# Minibinder mutants against bacterial arsenate reductase

Target, arsenate reductase: MNVTIYHNPNCGTSRNVLALICHLGIEPQIIEYLQTPPDEATLRGLLHAMNFTLRGLLHAMNFTPRDLLRTNVPPYAALGLDNPAWDDDGLITAMLREPLLTNRPIVVTEKGTKLCRPSETFLDIAPVSLREPFIKEDGGVIEPPTAY

Starting binder: PLHFKKFSSIPEIERELMKQSKISKSPEEFFETAKELLKDQGYSKKSIDFVVKNAKEDYKKTGKIDFEEIRDHIDDAKQFFGQ

In silico complex, binder last:
Amino acid sequence: MNVTIYHNPNCGTSRNVLALICHLGIEPQIIEYLQTPPDEATLRGLLHAMNFTLRGLLHAMNFTPRDLLRTNVPPYAALGLDNPAWDDDGLITAMLREPLLTNRPIVVTEKGTKLCRPSETFLDIAPVSLREPFIKEDGGVIEPPTAY
Amino acid sequence: PLHFKKFSSIPEIERELMKQSKISKSPEEFFETAKELLKDQGYSKKSIDFVVKNAKEDYKKTGKIDFEEIRDHIDDAKQFFGQ
Repeated sequence: MNVTIYHNPNCGTSRNVLALICHLGIEPQIIEYLQTPPDEATLRGLLHAMNFTLRGLLHAMNFTPRDLLRTNVPPYAALGLDNPAWDDDGLITAMLREPLLTNRPIVVTEKGTKLCRPSETFLDIAPVSLREPFIKEDGGVIEPPTAY
Repeated sequence: PLHFKKFSSIPEIERELMKQSKISKSPEEFFETAKELLKDQGYSKKSIDFVVKNAKEDYKKTGKIDFEEIRDHIDDAKQFFGQ
């Protein structure tokens, strides 16, 4: 099973998603995007794929570069990215120059591409079902879905 | 004023915040408790203000206290303000 995670090891949500992938018995490709940032083609491809994620087809129709931005990091304020005059290409350029602006984790599976915040939303695109309860770093439990 | 023990990890701080939210009588009381908890963990005023400001904004948007987001704000404060 091919699973890729754009991971920040200093982020609790990103660590929980990685641990959840491993709990499902999957060995993911891990991209530490702050160290090895995606190029323009890759970033544009991720944004495109987020619009067409099959699990949430109707809800993913309007995912934009602005939806991927972190708004509480120093580069967001420094570049004045709250200004609505910034177009999508400008926001993408900003994320390429300042990878800290890119929200995390982004996960790619055969079922879709998703910004997995909160951590349990990874299950929307997981290639296999959660069969055993998963325990997050804070002790919070993600339960398997109730069978119908 | 509340006095909290020193926790060994940020996830333990998050778990204590979850416990305190169940005891708190209002979101306002919870956010004041969160300030005291982080102060007792040795976080600077700048870090505490950052975490609590962002947690309040998250609450304003969703109507819920999101502990995973608060955990991430603590991680961010450590990165941005040197811990």

All structures and outcomes here are computed predictions, not measurements.

## Helix 4 and the target's arginines

The first mutant has tyrosine in place of Arg71 and glutamate in place of Asp76. Arg71 touches target Gly12 and pairs with Glu137, close to target Arg15; Asp76 forms salt bridges with target Arg70 and Arg104. Predicted recognition is about unchanged, so the start remains the working design. Tyr71 hydrogen-bonds to target Arg15 and Glu137, while Glu76 keeps both bridges and reaches target Asn72.

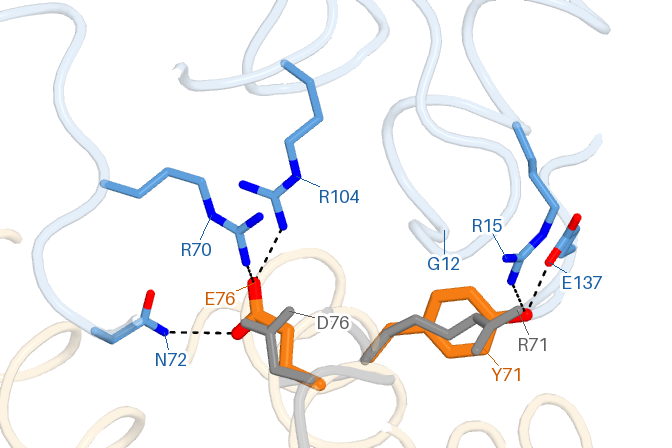
Tyrosine and glutamate in place of Arg71 and Asp76 (old gray, new orange), with target Arg15, Arg70, Arg104 and Glu137 in blue. Only one of the repeated predictions is pictured each time, with dashes for its possible hydrogen bonds; the text goes by what most predictions agree on, which may be fewer bonds.

Next come threonine in place of Asp72 and leucine in place of His73. Asp72 hydrogen-bonds to target Gly12 and Thr13 and pairs with Arg117; His73 bonds to target Asn72. The mutations make the modelled binder hold far less tightly. No reliable pose emerges. Losing the aspartate's network is a plausible cause, but neither mutation is tested alone.

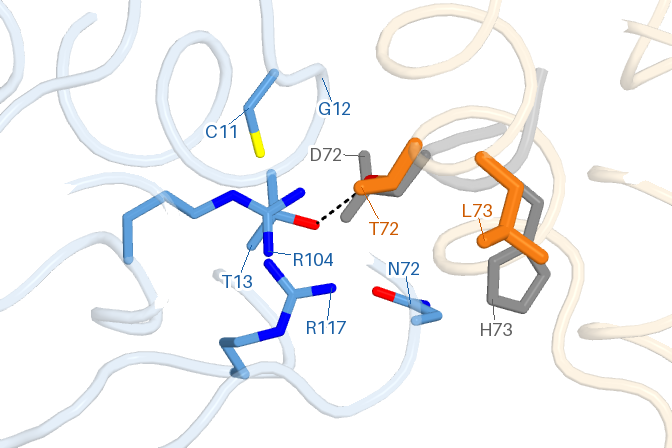
Threonine and leucine in place of Asp72 and His73, with target Gly12, Thr13, Asn72 and Arg117.

Arginine in place of Met18 alters a helix 1 residue that only grazes target Asp138. This mutant matches the working design in predicted binding and is set aside. Arg18 forms a salt bridge with Asp138, to no evident benefit.

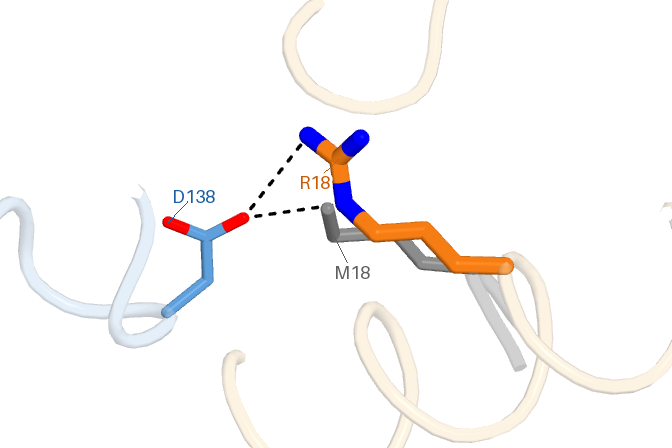
Arginine in place of Met18, with target Asp138.

Glutamine in place of Asp76 removes the charge facing target Arg70 and Arg104. In this mutant, computed recognition is far poorer. A hydrogen bond to Arg70 replaces both salt bridges, suggesting that these arginines need an acidic partner.

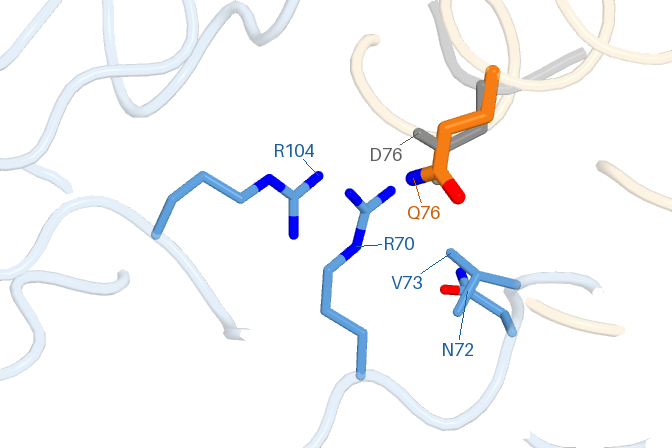
Glutamine in place of Asp76, with target Arg70 and Arg104.

Glutamate in place of Asp76, now alone, offers the same arginines a longer acid. Put simply, predicted binding is much weaker. Both bridges survive, so the contacts do not explain the loss; the extra length may fit poorly. By inference, Tyr71 offsets this cost in the first mutant.

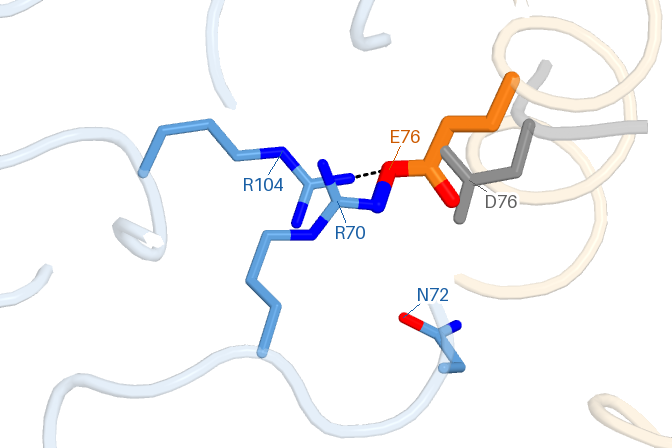
Glutamate in place of Asp76, with target Arg70, Asn72 and Arg104.

## Around the target's Glu137–Asp138 loop

Serine in place of binder Arg15 shortens a residue that hydrogen-bonds to the backbone of target Asp138. The mutant is predicted to bind about as well as the working design and is not kept. Serine also bonds to that backbone, so the long side chain seems dispensable.

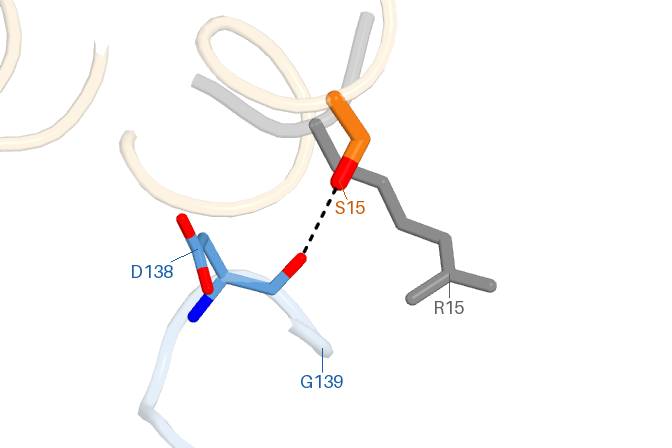
Serine in place of binder Arg15, with target Asp138 and Gly139.

Leucine in place of Arg71 removes a positive charge that pairs with target Glu137 but lies near target Arg15. Predicted recognition is far better, and this becomes the working design. Leu71 still rests against target Gly12, and binder Met18 now meets target Gly139. Relief from repulsion by Arg15 probably outweighs the lost salt bridge.

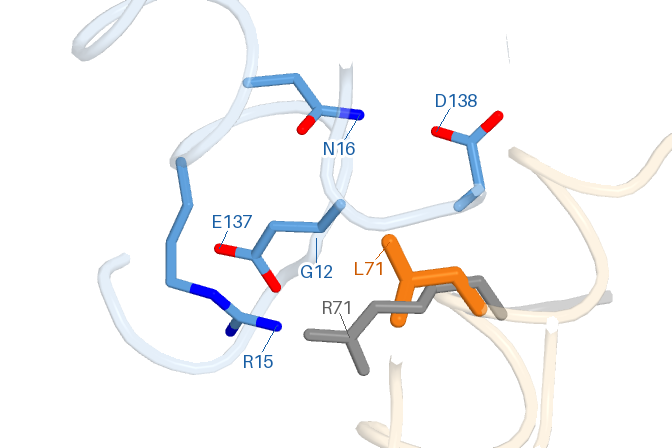
Leucine in place of Arg71, with target Gly12, Arg15 and Glu137.

Arginine in place of Met18 returns on this background, where the methionine touches target Gly139. The mutation tightens modelled binding and is carried forward. Arg18 keeps that contact, pairs with target Asp138 and bonds to its backbone. Leu71 may let the loop settle where arginine can engage it more fully than before.

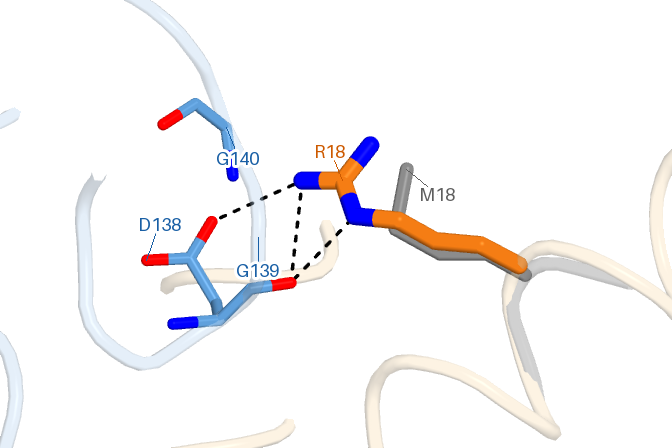
Arginine in place of Met18, with target Asp138, Gly139 and Gly140.

Glycine in place of Glu68 removes a helix 4 side chain that touches target Thr13, hydrogen-bonds to Asn16 and Ser119 and pairs with Lys136, though near the target's acidic Glu120 and Asp138. This mutant falls far below the working design in predicted binding. Gly68 only brushes Thr13 and Asp138. The lost network probably matters, and glycine may also loosen the helix.

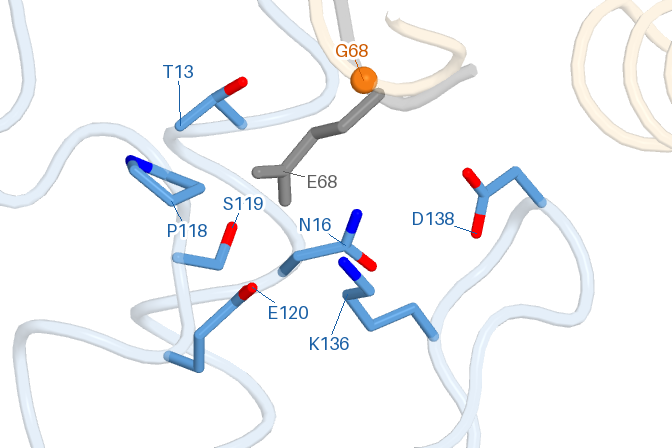
Glycine in place of Glu68, with target Thr13, Asn16, Ser119 and Lys136.

Threonine in place of Glu14 comes with isoleucine in place of Glu36. Glu14 lies against target Asp138; Glu36, on helix 2, has no lasting target contact. Computed recognition improves, and both mutations join the working design. Thr14 still touches Asp138, Ile36 makes no stable contact, and binder Arg15 gains bonds to the backbone of target Lys136 and Glu137. Removing an acid beside an acidic loop may help, but neither mutation can be credited separately.

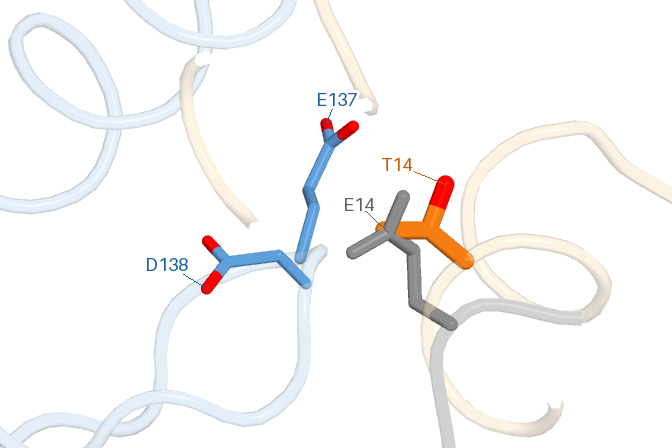
Threonine in place of Glu14, with target Glu137 and Asp138.

## Contacts with target Asn72, Arg117 and Asn10–Asn16

On helix 3, aspartate in place of Phe50 accompanies histidine in place of Asn54. Phe50 leans on target Asn72, which Asn54 scarcely reaches. The binder is expected to hold about as before, and neither mutation is kept. Asp50 loses the contact while His54 touches and hydrogen-bonds to Asn72, possibly an even trade.

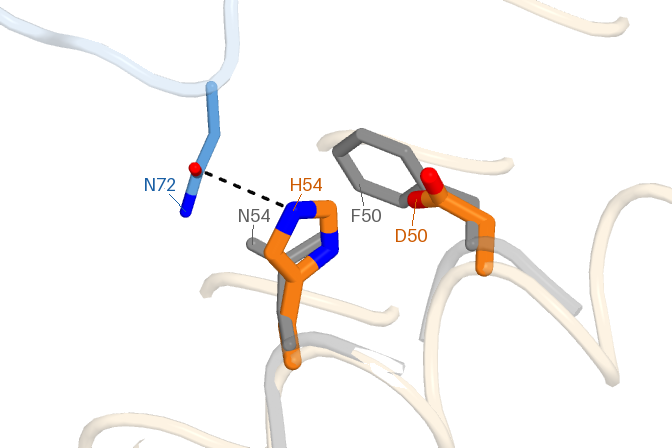
Aspartate and histidine in place of Phe50 and Asn54, with target Asn72.

Glutamine in place of Glu69 neutralizes a helix 4 partner of target Arg117. This mutant equals the working design in predicted binding. Gln69 has no persistent target contact, but binder Asp72 also pairs with Arg117, perhaps making the lost bridge redundant.

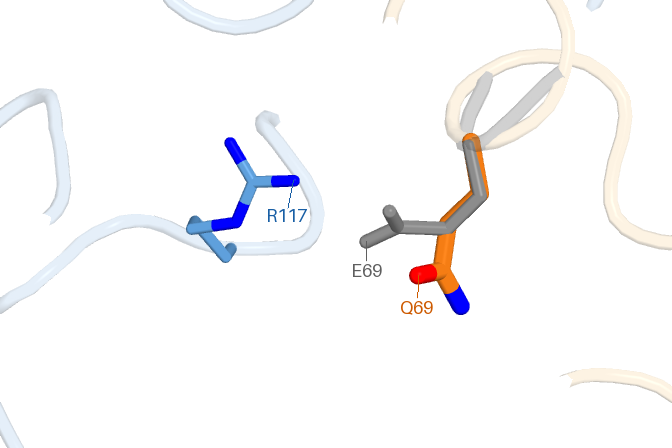
Glutamine in place of Glu69, with target Arg117.

Glutamate in place of Asp75 lengthens a helix 4 residue that touches target Asn10 and Cys11, bonds to the Gly12 backbone and pairs with target Arg15. Modelled recognition is intact. Glu75 keeps the hydrogen bond and salt bridge, so there appears to be room for a longer acid.

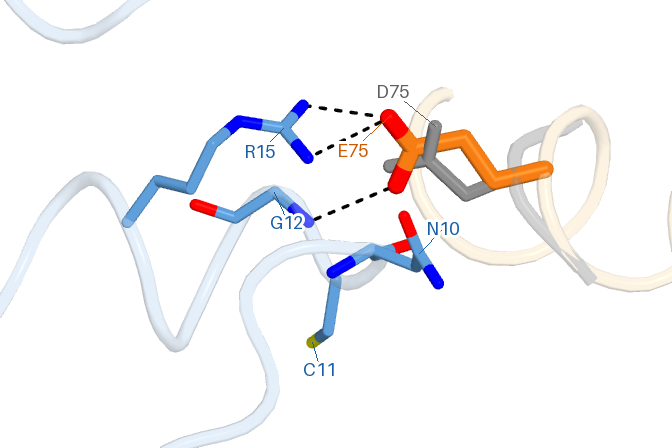
Glutamate in place of Asp75, with target Asn10, Cys11, Gly12 and Arg15.

Leucine in place of Phe50 removes the ring lying against target Asn72. The mutation leaves predicted affinity much as it was. Leu50 loses touch with the target, while binder Asn54 now meets Asn72 and may compensate.

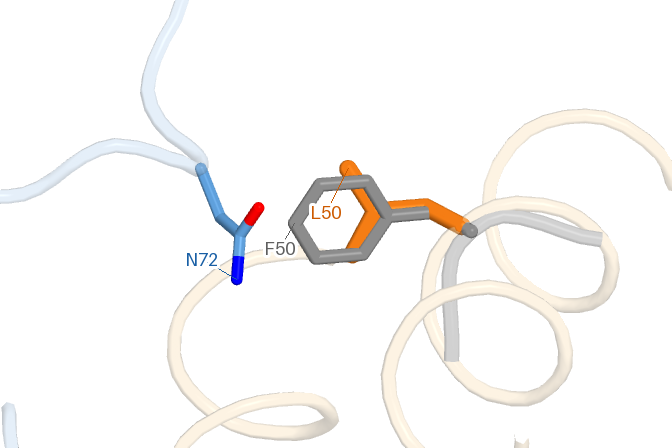
Leucine in place of Phe50, with target Asn72.

Tryptophan in place of Phe50 is combined with glutamine in place of Glu68. Phe50 touches target Asn72, and Glu68 engages target Asn16, Ser119 and Lys136. This mutant underperforms the working design in computed binding. Trp50 keeps its contact; Gln68 hydrogen-bonds to those same partners and target Thr13 but loses the Lys136 salt bridge. The missing charge is a plausible cause, though tryptophan's bulk cannot be excluded.

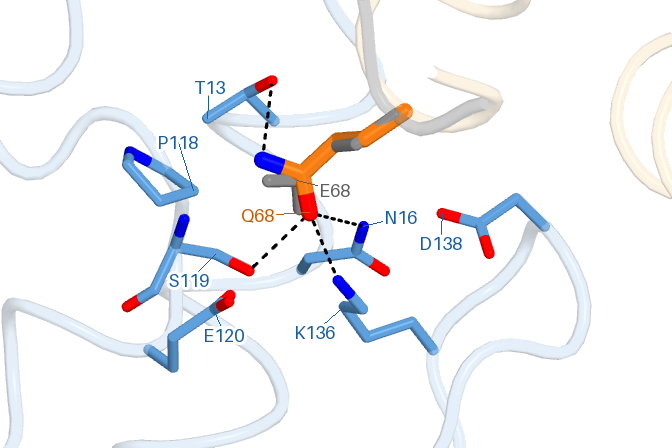
Glutamine in place of Glu68, with target Thr13, Asn16, Ser119 and Lys136.

Serine in place of Asp75 takes away the acid that engages target Gly12 and Arg15. In this mutant, predicted recognition is preserved. Ser75 only skims target Asn10, suggesting that the aspartate's bonds bring little net benefit.

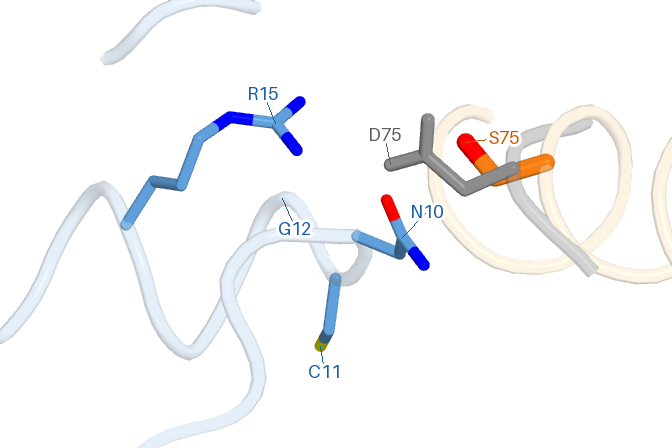
Serine in place of Asp75, with target Asn10, Gly12 and Arg15.

Isoleucine in place of Asp75 puts a branched hydrocarbon at that same polar contact. The modelled binder holds about as tightly as before. Ile75 sits against target Asn10 and Cys11 without polar bonds, further evidence that charge is optional here.

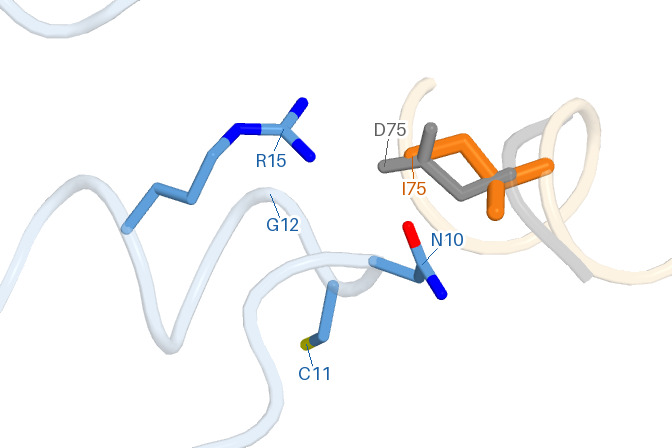
Isoleucine in place of Asp75, with target Asn10 and Cys11.

Leucine in place of Gln79 changes a helix 4 residue that touches and hydrogen-bonds to target Asn10. The mutant is level with the working design in predicted binding. Leu79 keeps the packing, so the hydrogen bond seems to contribute little.

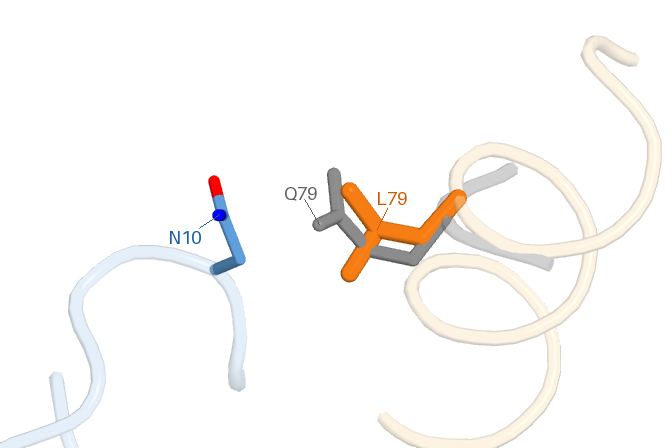
Leucine in place of Gln79, with target Asn10.

Valine in place of Phe50 shrinks the side chain next to target Asn72. Computed recognition is about the same. Val50 makes no lasting target contact, which implies that the ring's packing is peripheral.

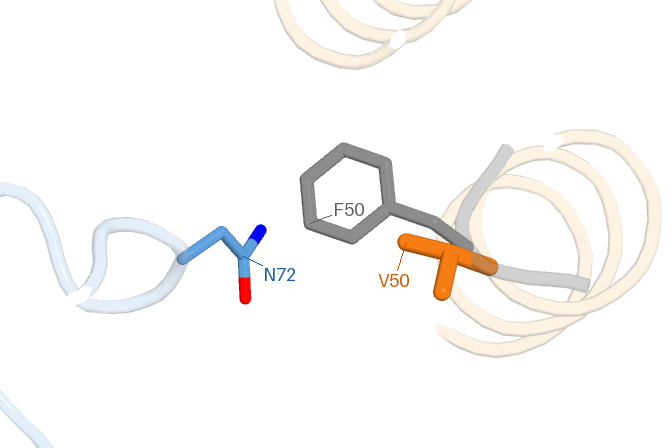
Valine in place of Phe50, with target Asn72.

## The whole interface

The best design carries Thr14, Arg18, Ile36 and Leu71. It is predicted to bind far better than the start, with a confidently modelled interface.

Final binder: PLHFKKFSSIPEITRELRKQSKISKSPEEFFETAKILLKDQGYSKKSIDFVVKNAKEDYKKTGKIDFEEILDHIDDAKQFFGQ

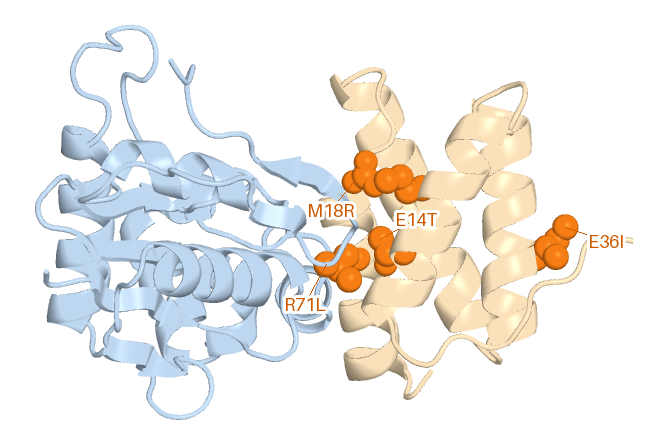
The final complex, with the target pale blue, the binder pale orange and side chains that differ from the start as orange spheres.

The predictions favor an interface carried by acids on binder helix 4. Position 76 needs aspartate against target Arg70 and Arg104, since neither glutamine nor glutamate alone substitutes. Glu68 suits target Asn16, Ser119 and Lys136. Asp72 appears to anchor target Gly12, Thr13 and Arg117, although it is tested only together with His73.

The models also prefer uncharged leucine at position 71, beside target Gly12, and with it an arginine at 18 facing target Asp138. Thr14 and Ile36 are favored as a pair. Binder positions 15, 50, 69, 75 and 79 tolerate the single mutations tried, even some that remove a salt bridge. The predictions argue against a positive charge at 71 near target Arg15, a longer or neutral residue at 76, and stripping the polar side chains from 68 or from 72 and 73 together.